The target is a toxin of the RelE/ParE family, from a type II toxin-antitoxin system. Its binding site combines N-terminal loops with neighboring helices.

Target sequence: MIRSFANKQTKNVFLGIREKTVPDHLVTRARAKLDRINYAKELRDLNTPTGNRLERLVGVREERYSIRVSRGWRICFTWKDGDALNVDLNNHYK

Starting nanobody: DVQLVESGGGLVQPGGSLRLSCAASESIFSKHLIAWYRQGPGEQRELVAVIINPENYYYADSVKGRFTISRDNAKNMVYLLMSNLRPEDTAVYYCNRIYPSPWGQGTQVTVSS

In silico complex, binder last:
């Protein structure tokens, strides 16, 4: 399950609260992927659908991963004991 | 057959308290986050409270410190304890999943002298 969010914007998108910093056309897809992260029992559940492009992020101490939402948009999270921590919807990847 | 049933509304004086109840089927309760929403006269429906997990809650700024959401896993119930009620808390209160889902009838809360 999701135990924490990296920022208020990601938490607001998950909860369905309007967030100006996230394009409206992405909100539905982003919420669906956040829901999948929340209900995932193990990390491999997030290999499906294949469009998630589940990746482990290199250069960090935690077991940190990302899944793709759209061109340039990903959800990053730390995976620990079946939980997702510091969940971050962002567009740092282009 | 997806059912969430709100109850516990009523008329209360300012400063009073009420506890709202949301009865859920086991399938809904175990698979979905259940939140409280409210809609005041002429207003859009707003998210009031939800338990995301035991360590992460949401409360609307207007109700922080006055409202408490809780759940009873044995009874498949979600509760909203409302304390120090104000006239602006007057609304129809709904429980629902945080994803798009049909709304129930709601339960009316009226805070008036």
């Amino acid at each position: 399950m999701i135990r924490s969010f990296a920022n208020k914007q990601t938490k607001n998108v998950f909860l369905g609260i309007r967030e100006k910093t996230v394009p409206d056309h992405l909100v539905t897809r982003a919420r669906a992927k956040l829901d999948r992260i929340n209900y995932a029992k193990e990390l491999r559940d997030l290999n499906t659908p294949t469009g998630n492009r589940l990746e482990r992020l290199v250069g960090v101490r935690e077991e940190r991963y990302s899944i793709r939402v759209s061109r340039g948009w990903r959800i990053c999270f730390t995976w620990k004991d079946g939980d997702a921590l510091n969940v971050d919807l962002n567009n740092h990847y282009k | 057959d997806v059912q969430l049933v709100e109850s516990g509304g009523g008329l209360v004086q300012p400063g009073g308290s009420l506890r709202l109840s949301c009865a859920a089927s086991e399938s809904i309760f175990s698979k979905h986050l259940i939140a409280w929403y409210r809609q005041g006269p002429g207003e859009q429906r707003e998210l009031v409270a939800v338990i995301i997990n035991p360590e992460n809650y949401y409360y609307a700024d207007s109700v922080k410190g006055r409202f408490t959401i809780s759940r009873d896993n044995a009874k498949n119930m979600v509760y909203l304890l409302m304390s120090n009620l104000r006239p602006e808390d007057t609304a129809v209160y709904y429980c629902n999943r945080i994803y798009p889902s049909p709304w129930g009838q709601g339960t009316q809360v009226t805070v008036s002298s």

Numbering is sequential along each chain. The target's loops contribute Met1 through Phe5 and Ile17; its helices contribute Lys11, Phe14, Leu15, Arg31, Asp35, Asn38 and Tyr39. All structures and binding changes here are computed rather than measured.

## Variant 1

The substitutions are Ile52Pro, Asn53Asp, Tyr57Asn and Ile98Thr. Both isoleucines lie against target Phe14, while Asn53 and Tyr57 hydrogen-bond to target Ile2 and Lys11, respectively. The predicted consequence is greatly weakened binding compared with the start. No reliable pose emerges; removing both isoleucines may strip away hydrophobic support.

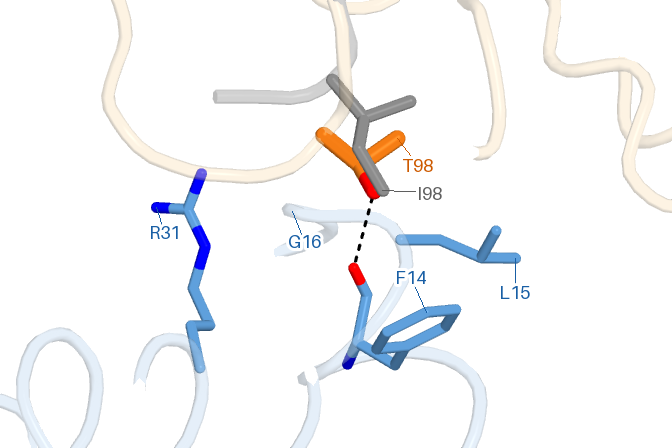
Ile98Thr (old side chain gray, new orange) with target Phe14, Leu15 and Arg31 (blue). Each close-up shows one of several predicted models, with close polar atoms joined by dashes; the text goes by what most predictions agree on, which may be fewer bonds.

## Variant 2

Lys31Arg, Asn56Trp, Ile98Val and Tyr99Arg alter residues touching target Tyr39, Lys11, Phe14 and Asp35, respectively. Built from the starting design, this variant is modelled as much the weaker binder. Its placement is uncertain, and no single substitution can be blamed.

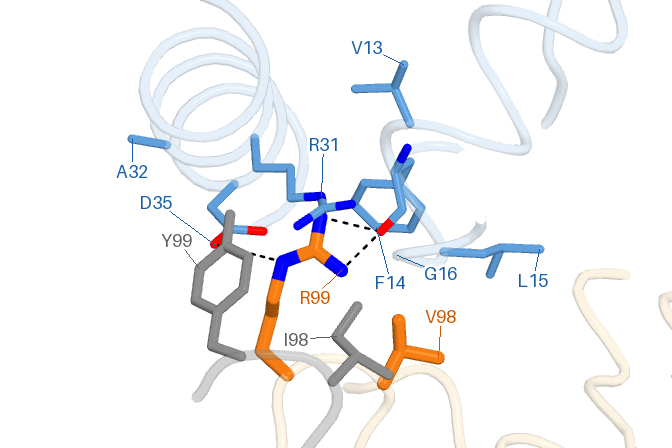
Tyr99Arg and Ile98Val with target Phe14, Leu15, Arg31 and Asp35.

## Variant 3

Leu33 contacts target Phe14 and Tyr39, Asn53 meets target Met1 and Ile2, and Asn56 and Tyr57 bond to target Lys11. Consider Leu33Tyr, Asn53Phe, Asn56Ile and Tyr57Gly, which together sharply worsen predicted binding. The binder finds no convincing position, perhaps partly because the asparagines' replacements cannot make side-chain hydrogen bonds.

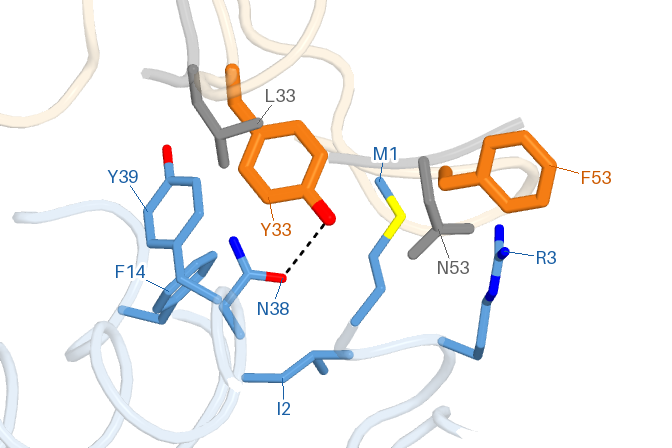
Leu33Tyr and Asn53Phe with target Met1, Ile2, Phe14 and Tyr39.

## Variant 4

Ile98 rests against target Phe14 and bonds through its backbone to target Arg31, which Pro100 grazes. With Ile98Val and Pro100Tyr, affinity is expected to decrease. Val98 only brushes target Phe14 and Leu15, Tyr100 makes no lasting contact, and binder Tyr99 leaves target Asp35. Valine may be too short for this patch.

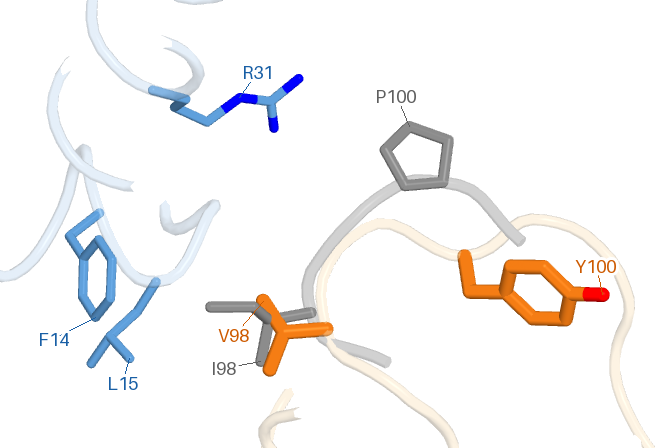
Ile98Val and Pro100Tyr with target Phe14, Leu15 and Arg31.

## Variant 5

Leu33Tyr enlarges a residue beside target Phe14, and Tyr58Trp one covering target Leu15 and Ile17. Against the starting design, the variant loses heavily on predicted affinity. Without a dependable pose, crowding is only a possible explanation.

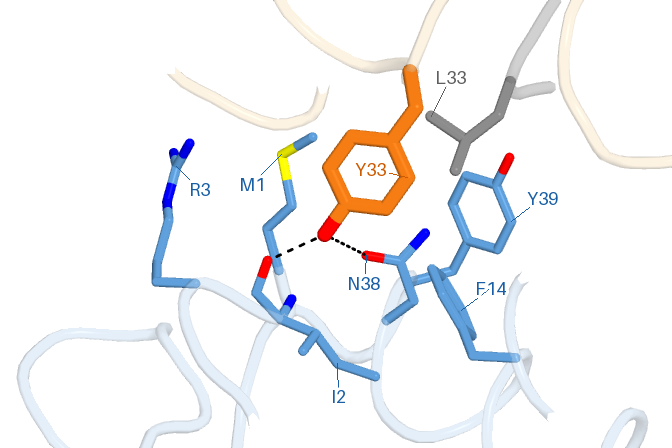
Leu33Tyr with target Phe14, Asn38 and Tyr39.

## Variant 6

Lys31Ile changes a residue whose backbone bonds to target Tyr39; Tyr99Arg replaces a ring lying against target Asp35. Relative to the start, the pair is predicted to bind better, and it becomes the best design so far.

Ile31 keeps the backbone bond. Arg99 forms a salt bridge with target Asp35, bonds to the backbone of target Phe14, and lies along target Arg31 despite their like charges. Binder Val50 gains contact with target Leu15, while binder Ile98 loses its bond to target Arg31. Pairing the acidic side chain plausibly helps, though neither substitution is tested alone.

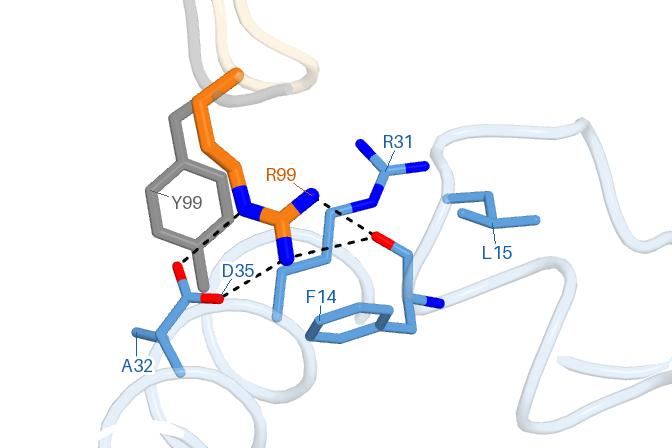
Tyr99Arg with target Phe14, Arg31 and Asp35.

## Variant 7

Leu33Thr and Asn53Ser shrink residues touching target Phe14 and Met1, respectively. The computed consequence is strengthened binding, and both are carried forward.

Thr33 hydrogen-bonds to target Tyr39 through backbone and side chain. Ser53 preserves the contact with target Met1 and a bond to the backbone of target Ile2. Binder Ile52 gains packing against target Phe5 and Phe14, and binder Pro54 against target Arg3. Small hydroxyl side chains may let the loops settle closer.

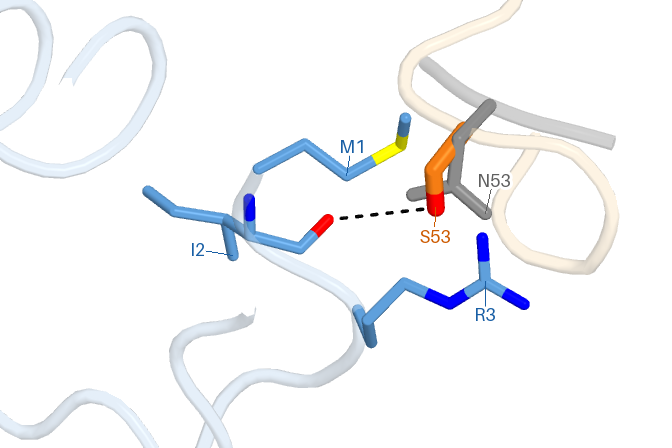
Asn53Ser with target Met1, Ile2 and Arg3.

## Variant 8

His32Asn, Pro54Phe, Asn56Thr and Arg99Glu alter residues beside target Tyr39, Arg3, Lys11 and Asp35, respectively. Built from the best design so far, this is predicted to be a far weaker binder. Its pose is unresolved, but glutamate could be repelled by target Asp35 where arginine is attracted.

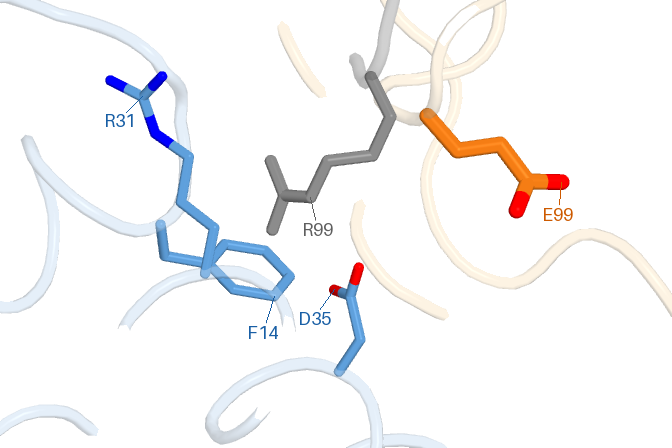
Arg99Glu, laid onto the earlier design's pose, with target Phe14, Arg31 and Asp35.

## Variant 9

Ser30 and His32 skim target Tyr39, Ile98 contacts target Phe14, and Ser101 has no stable partner. Consider Ser30Arg, His32Asn, Ile98Leu and Ser101Gly, which together improve modelled binding and are all retained.

Asn32 nestles against target Met1 and Tyr39, bonds to the backbone of target Asn38, and uses its own backbone to bond to Tyr39. Leu98 covers both target Phe14 and Leu15. Binder Thr33 now contacts target Phe14 and bonds to target Asn38. Arg30 and Gly101 remain peripheral, so the compact amide and broader hydrophobic coverage seem the likelier contributors.

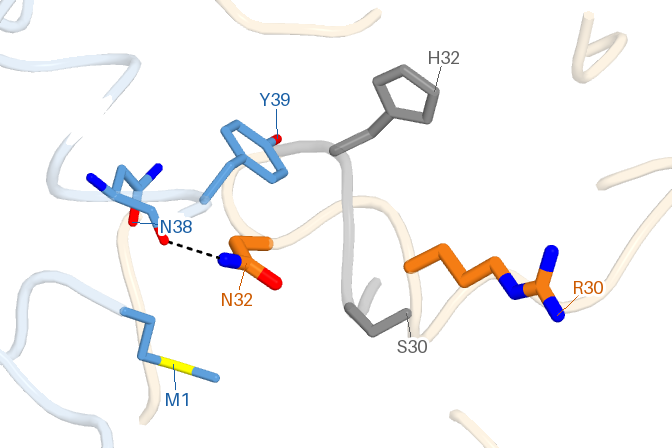
His32Asn and Ser30Arg with target Met1, Asn38 and Tyr39, the old binder laid onto the new pose.

## Variant 10

Ser53 sits against target Met1 through Arg3, and Arg99 pairs with target Asp35. With Ser53Arg and Arg99Tyr, affinity is expected to fall steeply. No trustworthy pose results. Tyrosine cannot keep the salt bridge, and Arg53 may crowd or repel target Arg3.

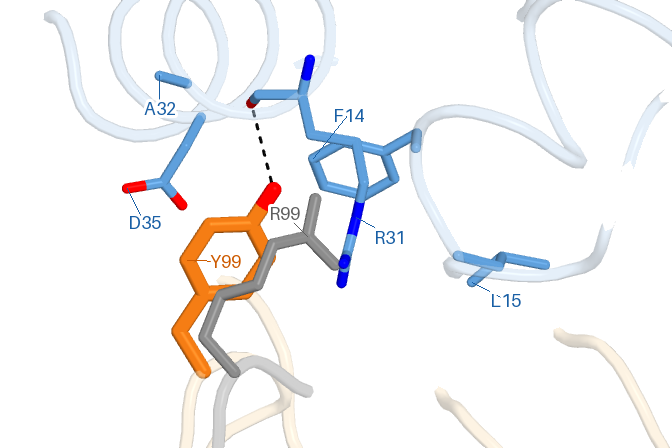
Arg99Tyr with target Phe14, Arg31 and Asp35.

## Variant 11

Ile31Gly changes a residue grazing target Tyr39; Thr33Val removes the hydroxyl bonded to target Asn38. Against the best design so far, the variant loses on computed affinity. Both new residues bond to target Tyr39 through their backbones, but binder Asn32 loses its hydrogen bonds. The missing hydroxyl or glycine's flexibility may unsettle CDR1.

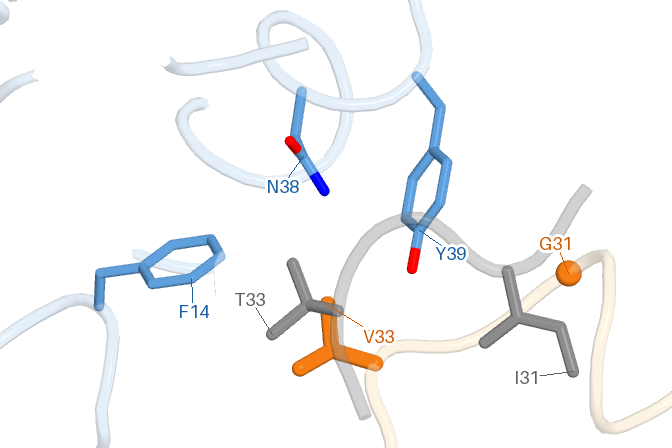
Thr33Val and Ile31Gly with target Phe14, Asn38 and Tyr39.

## Variant 12

Asn32Ala and Asn56Phe remove amides, the first bonded to target Asn38 and the second to target Arg3 and Lys11. Relative to the best design so far, the pair is predicted to bind much worse. Ala32 scarcely reaches target Tyr39. Phe56 spreads over target Ile2 through Phe5, but that packing apparently cannot repay the lost hydrogen bonds.

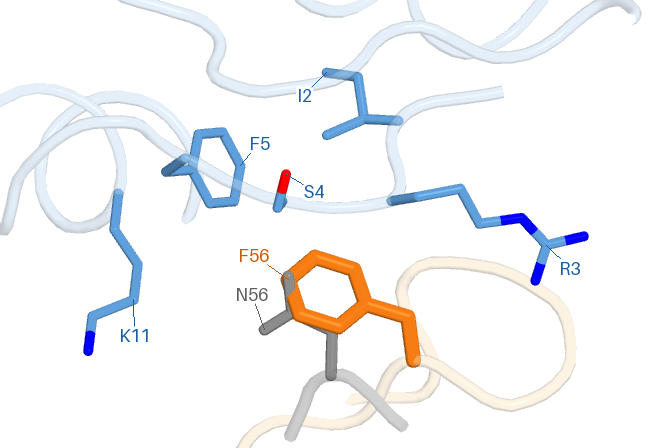
Asn56Phe with target Ile2 through Phe5 and Lys11.

## Variant 13

The substitutions are Thr33Val, Glu55Asp, Asn56Asp and Tyr57Phe. Beforehand, Thr33 bonds to target Asn38, Glu55 has no regular partner, and Asn56 and Tyr57 bond to target Lys11. The modelled consequence is weakened binding.

Asp55 and Asp56 form salt bridges with target Arg3 and Lys11, respectively, and Phe57 keeps its backbone bond. However, binder positions 32 and 33 lose their hydrogen bonds, and 56 releases the backbone of target Arg3. These losses may outweigh the new charge pairs.

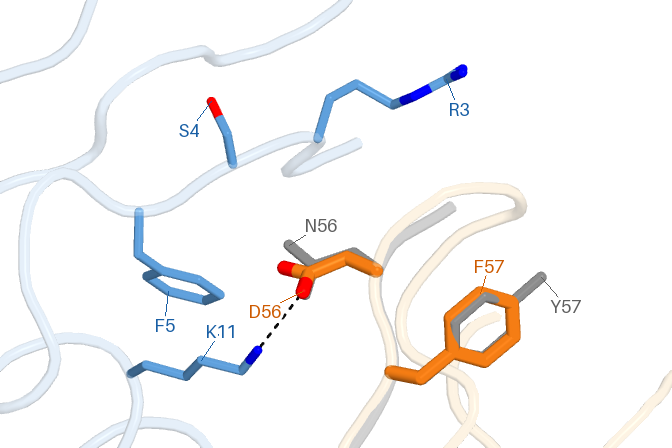
Asn56Asp and Tyr57Phe with target Arg3, Phe5 and Lys11.

## Variant 14

Asn32Met and Asn56Ser replace the amides bonded to the target backbone at Asn38 and Arg3. Built from the best design so far, this variant is computed to be the weaker binder. Both new residues make only glancing contact. Methionine lacks the amide's bonding groups, and serine is probably too short to bridge target Arg3 and Lys11.

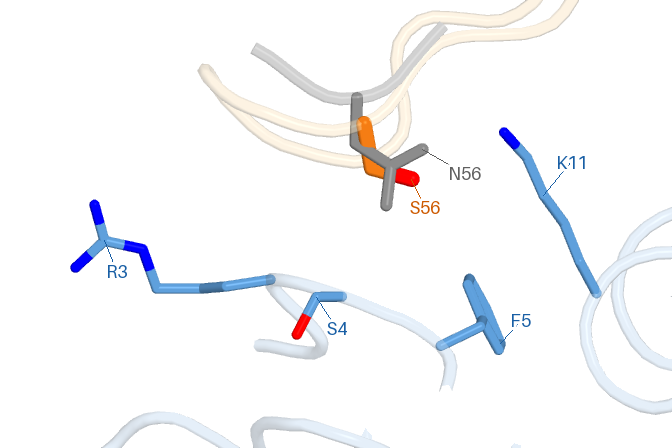
Asn56Ser with target Arg3, Phe5 and Lys11.

## Variant 15

Ile31 brushes target Tyr39, and Tyr57 bonds through its backbone to target Lys11. Consider Ile31Tyr and Tyr57Asp, which greatly worsen predicted binding. Both contacts persist, yet binder Asn32 loses its packing and its bond to target Asn38. The substituted residues' own contacts do not explain the drop.

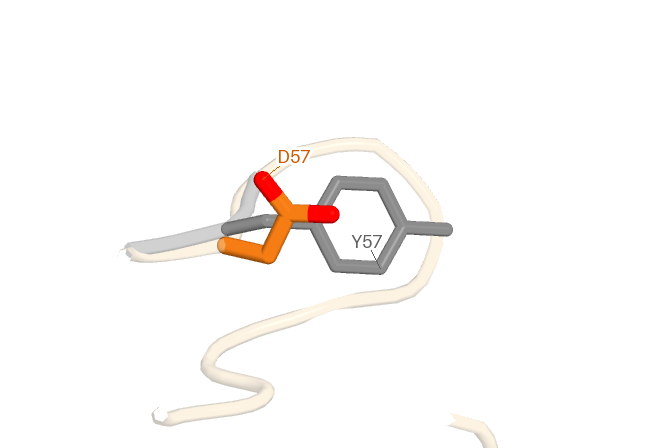
Tyr57Asp, with no target residue near enough to draw.

## Variant 16

Asn32 engages target Met1, Asn38 and Tyr39, while Tyr57 bonds to target Lys11. With Asn32Met and Tyr57Asn, affinity is expected to decrease. Asn57 retains the backbone bond, but Met32 disengages and binder Thr33, Ile52 and Arg99 each lose some packing. Removing the amide at 32 may loosen the wider interface.

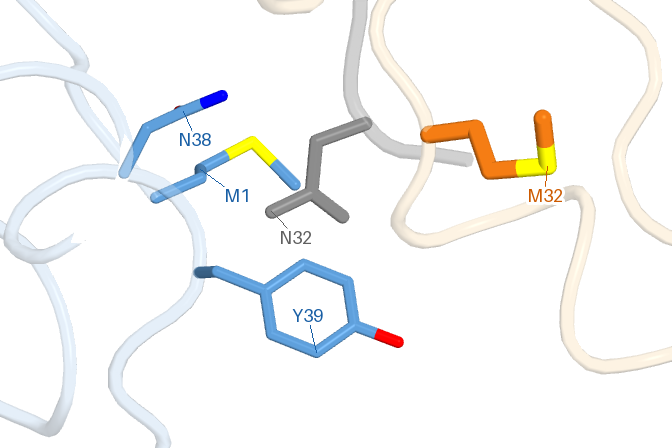
Asn32Met with target Met1, Asn38 and Tyr39.

## What the target wants

The best design overall is variant 9, predicted to bind far better than the start. It carries Ser30Arg, Lys31Ile, His32Asn, Leu33Thr, Asn53Ser, Ile98Leu, Tyr99Arg and Ser101Gly.

Final sequence: DVQLVESGGGLVQPGGSLRLSCAASESIFRINTIAWYRQGPGEQRELVAVIISPENYYYADSVKGRFTISRDNAKNMVYLLMSNLRPEDTAVYYCNRLRPGPWGQGTQVTVSS

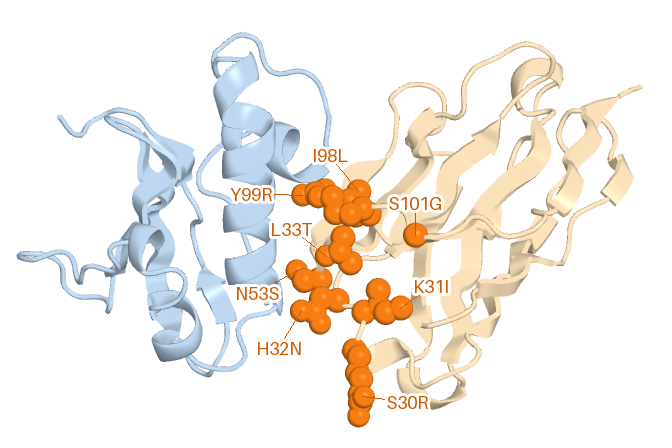
The final complex, target pale blue and binder pale orange, with side chains that differ from the start as orange spheres.

The predictions favor hydrophobic cover for target Phe14 and Leu15, supplied by binder Val50, Ile52, Tyr58 and Leu98. Around it they favor compact hydrogen-bonding side chains: Asn32 and Thr33 facing target Asn38, Ser53 and Asn56 along the target's N-terminal backbone. Binder Asn56 and the backbone of Tyr57 also hold target Lys11, and Arg99 supplies a positive charge opposite target Asp35.

Because substitutions come in groups, individual preferences remain inferences. The predictions disfavor losing the amides at binder positions 32 and 56, placing bulky side chains at 33, 53 or 56, shortening 98, and removing the charge at 99. They also favor keeping Tyr57, though its contacts do not show why, and preserving existing hydrogen bonds over trading them for extra packing or salt bridges.